Q: A phenylalanine on a loop of the target, an NAD(P)H oxidoreductase from Bacillota, lies against helix 1 of a 78-residue minibinder. These are the sequences.

Target: MKTTIFTFHPQLKTGSRINKELAEAATGAGYDVRDMYQLYPNFDIDVKTEQKILEDSDRIVLQFPIYWYQTPALMKQWFDAVFEYGWAYGSTGTALQGKEVMLVASFGASATDYQLDGRFQVTVEELLKPITTIQFLTGLSFSEPFIITASLNTSDKDITEQAQAFLARLSEK

Starting binder: SEKIERMKRAIREAIPELKWWLADFYAELEQLQEELAGAGGAEAAAIEEEIEEVQGDIAATQAWIESLEQTLEELDAQ

Folding the sequences together gives this model.
Amino acid sequence: MKTTIFTFHPQLKTGSRINKELAEAATGAGYDVRDMYQLYPNFDIDVKTEQKILEDSDRIVLQFPIYWYQTPALMKQWFDAVFEYGWAYGSTGTALQGKEVMLVASFGASATDYQLDGRFQVTVEELLKPITTIQFLTGLSFSEPFIITASLNTSDKDITEQAQAFLARLSEK
Amino acid sequence: SEKIERMKRAIREAIPELKWWLADFYAELEQLQEELAGAGGAEAAAIEEEIEEVQGDIAATQAWIESLEQTLEELDAQ
Repeated sequence: MKTTIFTFHPQLKTGSRINKELAEAATGAGYDVRDMYQLYPNFDIDVKTEQKILEDSDRIVLQFPIYWYQTPALMKQWFDAVFEYGWAYGSTGTALQGKEVMLVASFGASATDYQLDGRFQVTVEELLKPITTIQFLTGLSFSEPFIITASLNTSDKDITEQAQAFLARLSEK
Repeated sequence: SEKIERMKRAIREAIPELKWWLADFYAELEQLQEELAGAGGAEAAAIEEEIEEVQGDIAATQAWIESLEQTLEELDAQ
């Protein structure tokens, strides 16, 4: 099974500790990790290269922070540019059918804030629904997401535990 | 071309996102400066190193925004 990890967070020295550690742990374990902001700093996505990588993948891992309850700008552009009619969807667009997508989403606020009776009156699952809805057009199969909350206040110990949990999740079949 | 229009749209969406990151970094810098004022010895040295890293990220993000703004101007001039 070929797993390809697409990360949509900047590789800056601060502000992205948990996402950086998860990506580094996956790289150290031998997974193919693509740093999308490093590859496409000017948003000039090489559509054919991305499509070939996706065709060769059995499991697609999308790792990203939630920004203002949405995906990062590059991730949105990646969907818009790469998921073409006739390739990803439409009567001849079968390239993604049956492939697995695992979302690895980080949320800055606490888990209790993301409850129907919490501060935001919305769950993390509800916030991811616009992304998982893509399955109905493309035939992708979304597995259970890997959710990180309180990402802005994560201790070194918590980061290590989350990285270990992420690797354990990736090693599941 | 279609590629050029796609790039312009993406850059216009990206610039506000990077400016939001920049605001976040300035807030982090302010917090670290407050912590430094109350710290001494090894703790102060560690905080000063964190401040230097955040200042580096601020400068890198500002340069990135400027580069994207320049790219957008060039694409618009076509």

How are the variants judged?

A: Each is compared with the working design, the best so far, and its mutations are kept only if it ranks higher. All structures and binding effects here are computed, not measured.

Q: Is the D57I variant predicted to bind the target more strongly?

A: No, it appears to bind more weakly. D57, on binder helix 2, hydrogen-bonds to target T14 and the backbone of K13 and T14, and rests against L12 and K13. Isoleucine keeps only the K13 contact. Losing those bonds probably outweighs the gains elsewhere: binder W21 reaches target L12, and binder E28 forms a salt bridge with target K13.

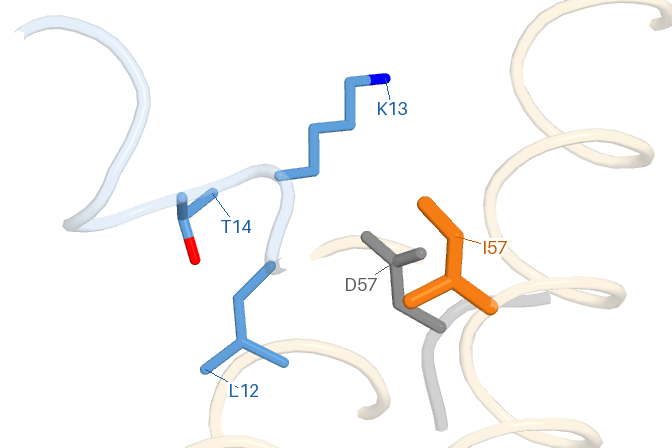
D57I is shown with the old side chain gray, the new one orange, and target L12, K13 and T14 blue. In every panel, a dashed line is a polar contact in that particular model; the discussion ignores those that don't recur across predictions.

Q: Does E53K weaken or strengthen the binder's grip?

A: Neither, the predicted grip is essentially unchanged. Glutamate and lysine both lie against target K13 from this helix 2 position, which suggests that charge matters little here.

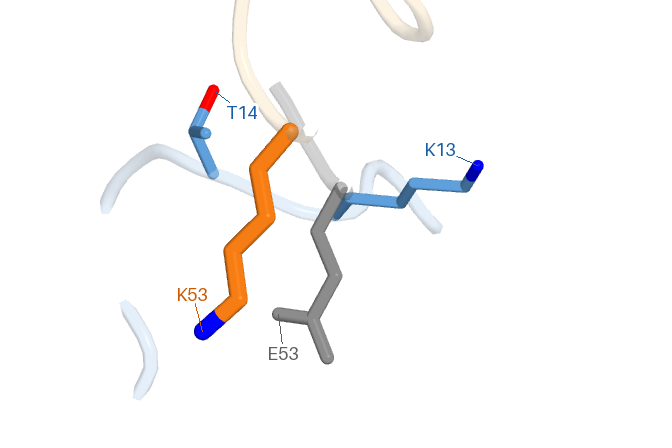
E53K is shown with target K13 and T14.

Q: True or false: A14V/V54I/D57E strengthens binding.

A: False; predicted binding gets far weaker. In the working design, A14 meets target F43, the loop phenylalanine, while V54 and D57 meet target T14. The variant has no reliable placement, so its contacts cannot explain the loss. Each side chain grows, making crowding a possibility.

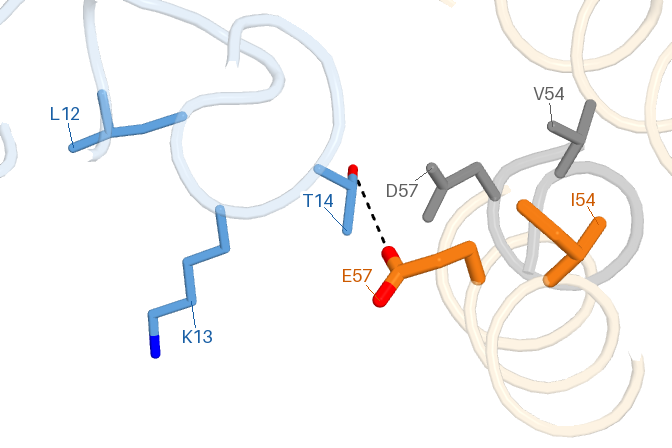
D57E and V54I are shown with target L12, K13 and T14.

Q: Is A14M/W21R expected to bind more strongly?

A: No, far more weakly, and its position on the target is uncertain. On helix 1, methionine adds bulk beside target F43, and arginine replaces an aromatic ring that covers target P10 and Y67. Either could be responsible.

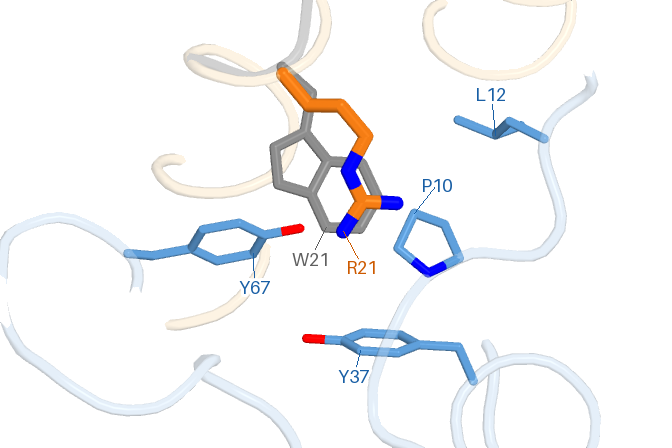
W21R is laid onto the earlier design's pose, with target P10, L12, Y37 and Y67.

Q: What does D57A/S67A do to the grip?

A: It weakens the modelled grip. Alanine cannot make the hydrogen bonds from binder D57 to target K13 and T14, and binder S67, further along helix 2, gives up a faint touch on target N42. Binder W20 also leaves target W68. The result fits D57I, though S67A may contribute.

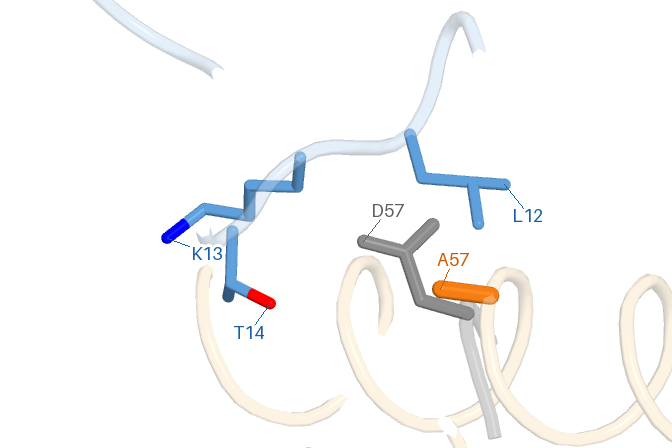
D57A is shown with target L12, K13 and T14.

Q: True or false: R9Y/E13R/Q55E improves binding.

A: False; predicted binding is essentially unchanged, so the start remains the working design. Binder positions 9 and 55 make no lasting contact before or after. On helix 1, E13 only grazes target A73, whereas arginine lies against A73 and K76, without evident benefit.

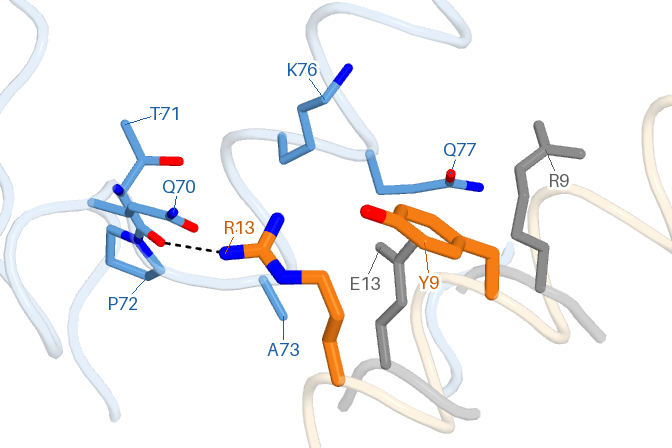
E13R and R9Y are shown with target Q70, T71, P72, A73, K76 and Q77.

Q: Is M7R/F25V predicted to bind more strongly?

A: Yes, it appears to, and it becomes the working design. Both sites are on helix 1. Binder M7 rests on target D44; arginine keeps that contact, adds F43 and hydrogen-bonds to the N42 backbone. Meanwhile, binder K3 loses its salt bridge to target D44, and F25V trades packing on target L12 for a glancing touch on T14. Arginine's long stem and polar tip seem the likelier benefit, but neither mutation is tested alone.

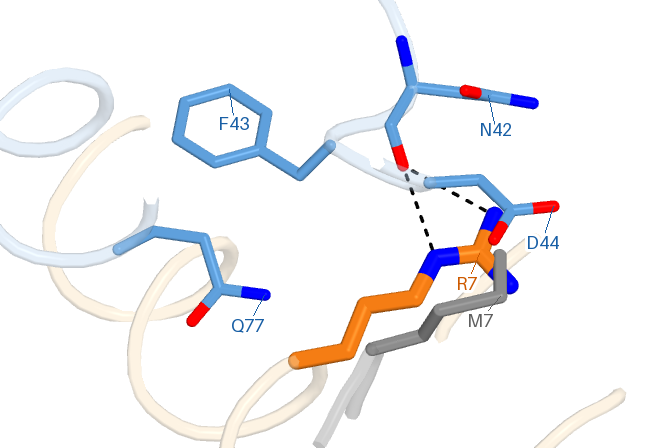
M7R is shown with target N42, F43, D44 and Q77.

Q: Does A14G loosen or tighten the grip?

A: It tightens the predicted grip and is carried forward. Binder A14 presses on target F43, while glycine only brushes F43 and A73. Binder L68, on helix 2, now reaches target F43, so removing the methyl group may let the helices settle around that ring.

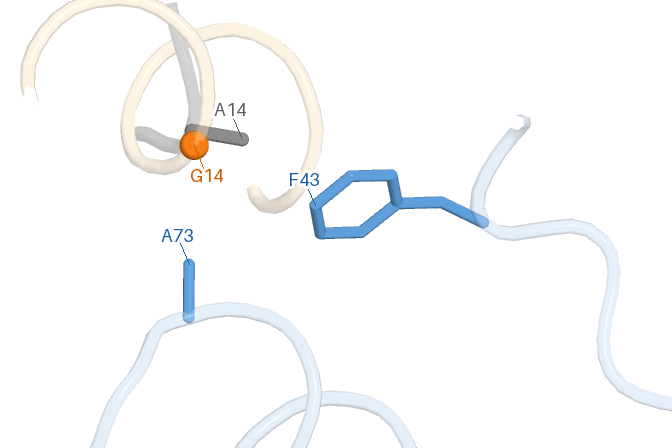
A14G is shown with target F43 and A73.

Q: True or false: D24M strengthens binding.

A: False; computed binding stays about the same, and the mutation is set aside. Binder D24, on helix 1, has no steady partner, and methionine merely skims target L152. Binder W20 shifts from target W68 to L152, perhaps an even exchange.

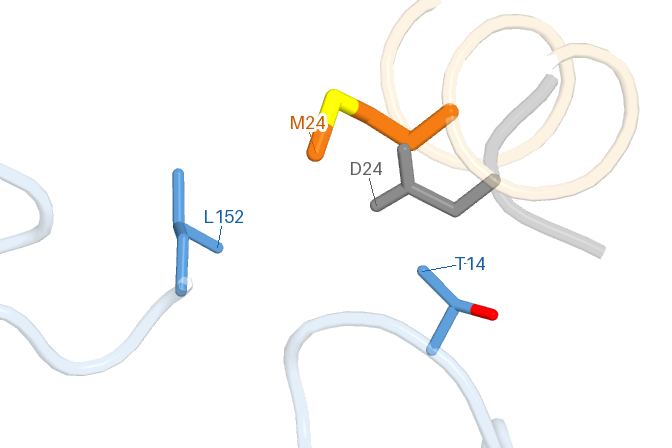
D24M is shown with target T14 and L152.

Q: Is D24M/V25F/T61D predicted to bind more strongly?

A: Yes, it appears stronger, and all three mutations enter the working design. Where binder V25 grazes target T14, phenylalanine covers Q11 and T14. On helix 2, T61D replaces a faint touch on target L12 with a hydrogen bond to Q11. Binder W21 gains target H9 and Q11, while binder W20 loses target W68. Since M24 has no stable contact and does little alone, the ring, the new hydrogen bond or both probably supply the gain.

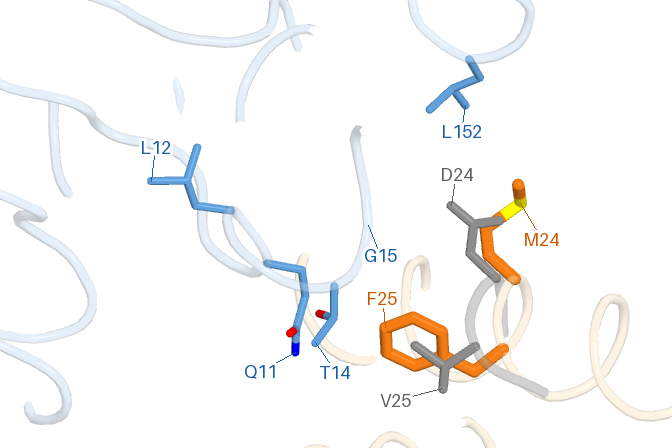
V25F and D24M are shown with target Q11, L12, T14, G15 and L152.

Q: True or false: E17V/F25T strengthens binding.

A: False; predicted binding falls sharply, with no dependable bound structure. Binder E17, on helix 1, hydrogen-bonds to target Y37 and the A73 backbone while lying against Y67, P72 and A73. Valine's side chain cannot form such bonds, and F25T removes the ring over target Q11 and T14. Both losses may count.

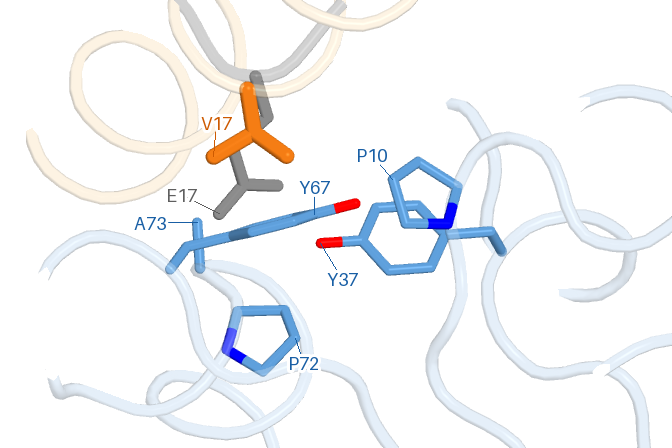
E17V is laid onto the earlier design's pose, with target P10, Y37, Y67, P72 and A73.

Q: Does R6M/W64V weaken or strengthen the grip?

A: It greatly weakens the predicted grip. Binder W64, on helix 2, spans target P10, Y37 and P41 and hydrogen-bonds to the P41 backbone; valine scarcely reaches P41. On helix 1, R6M keeps target D80 but loses Q77. Binder E17 gains target P10. Losing the broad tryptophan ring looks the larger cost, although the mutations are not separated.

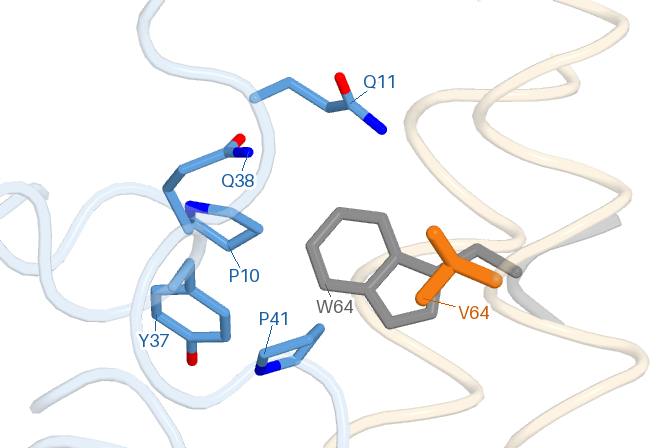
W64V is shown with target P10, Q11, Y37, Q38 and P41.

Q: Is I11F/D57Q expected to bind more strongly?

A: No, it appears far weaker. In the working design, I11 on helix 1 sits against target F43, and D57 now simply rests on target T14. Phenylalanine might crowd F43, and glutamine changes both length and charge, but the variant cannot be placed well enough to tell.

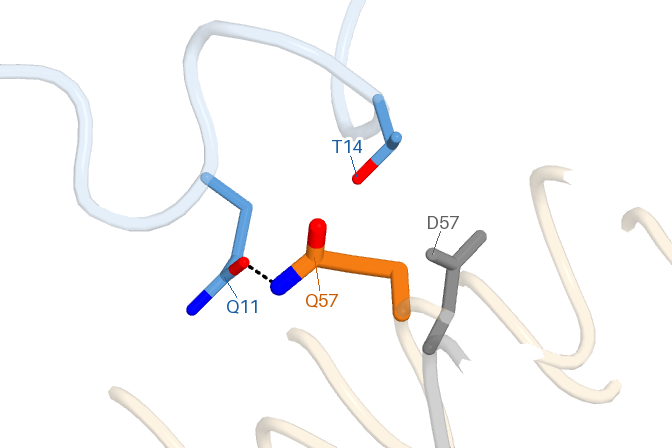
D57Q is shown with target Q11 and T14.

Q: Which way does E17Y move the grip?

A: It makes the modelled grip far weaker and leaves the binding orientation unsettled. A bulky, neutral tyrosine probably cannot reproduce the glutamate's hydrogen bonds to target Y37 and the A73 backbone. Here the loss belongs to binder position 17 alone.

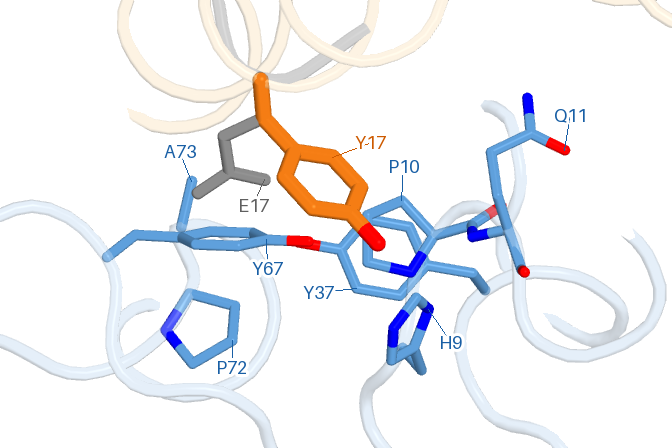
E17Y is laid onto the earlier design's pose, with target residues including Y37, Y67, P72 and A73.

Q: True or false: E17V/L68F improves binding.

A: False; binding is predicted to be far weaker, and no trustworthy placement emerges. Valine again removes the carboxylate that bonds to target Y37 and A73. L68F enlarges a side chain already against target N42 and F43, but its share of the loss is unknown.

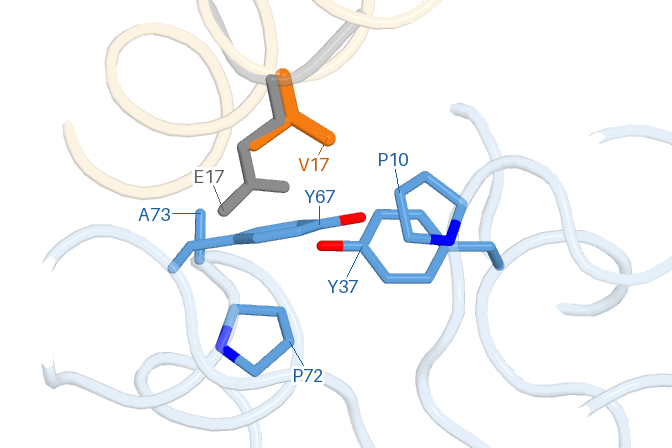
E17V is overlaid on the earlier design's pose, with target P10, Y37, Y67, P72 and A73.

Q: Which design ranks highest overall?

A: The one carrying M7R/A14G/D24M/T61D, with F25 restored. It is predicted to bind far better than the start, and its interface is modelled with confidence.

Final binder: SEKIERRKRAIREGIPELKWWLAMFYAELEQLQEELAGAGGAEAAAIEEEIEEVQGDIAADQAWIESLEQTLEELDAQ

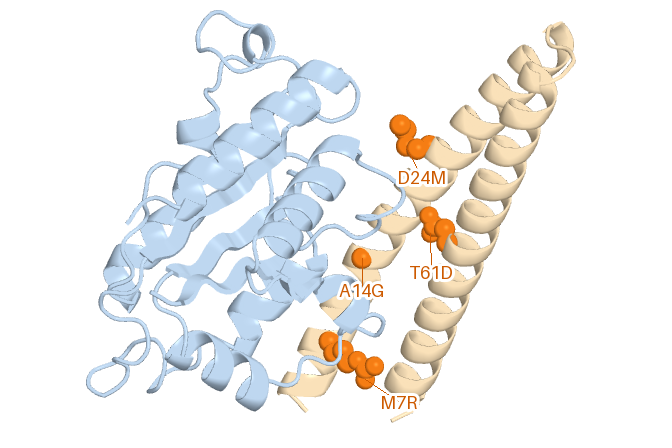
The final complex shows the target in pale blue and the binder in pale orange, with side chains that differ from the start as orange spheres.

Q: What does this target want from a binder?

A: The predictions favor a close fit around target F43, made by binder A10, I11 and L68, with glycine at 14 leaving room and arginine at 7 reaching the target's N42 backbone. Nearby, binder R6 lies along target Q77 and D80.

They also favor well-placed carboxylates: binder E17 for target Y37 and the A73 backbone, binder D61 for target Q11, and binder D57 beside target T14. Aromatic rings supply the broad contacts, with binder W64 over target P10, Y37 and P41, and binder W21 and F25 against the loop around target Q11. Single mutations support G14, E17 and D57; the other preferences rest on combined mutations or contacts alone.

The predictions argue against replacing E17 or D57 and, less directly, against adding bulk near target F43 or removing W21 or W64. Binder positions 9, 13, 24, 53 and 55 appear to tolerate the changes tried.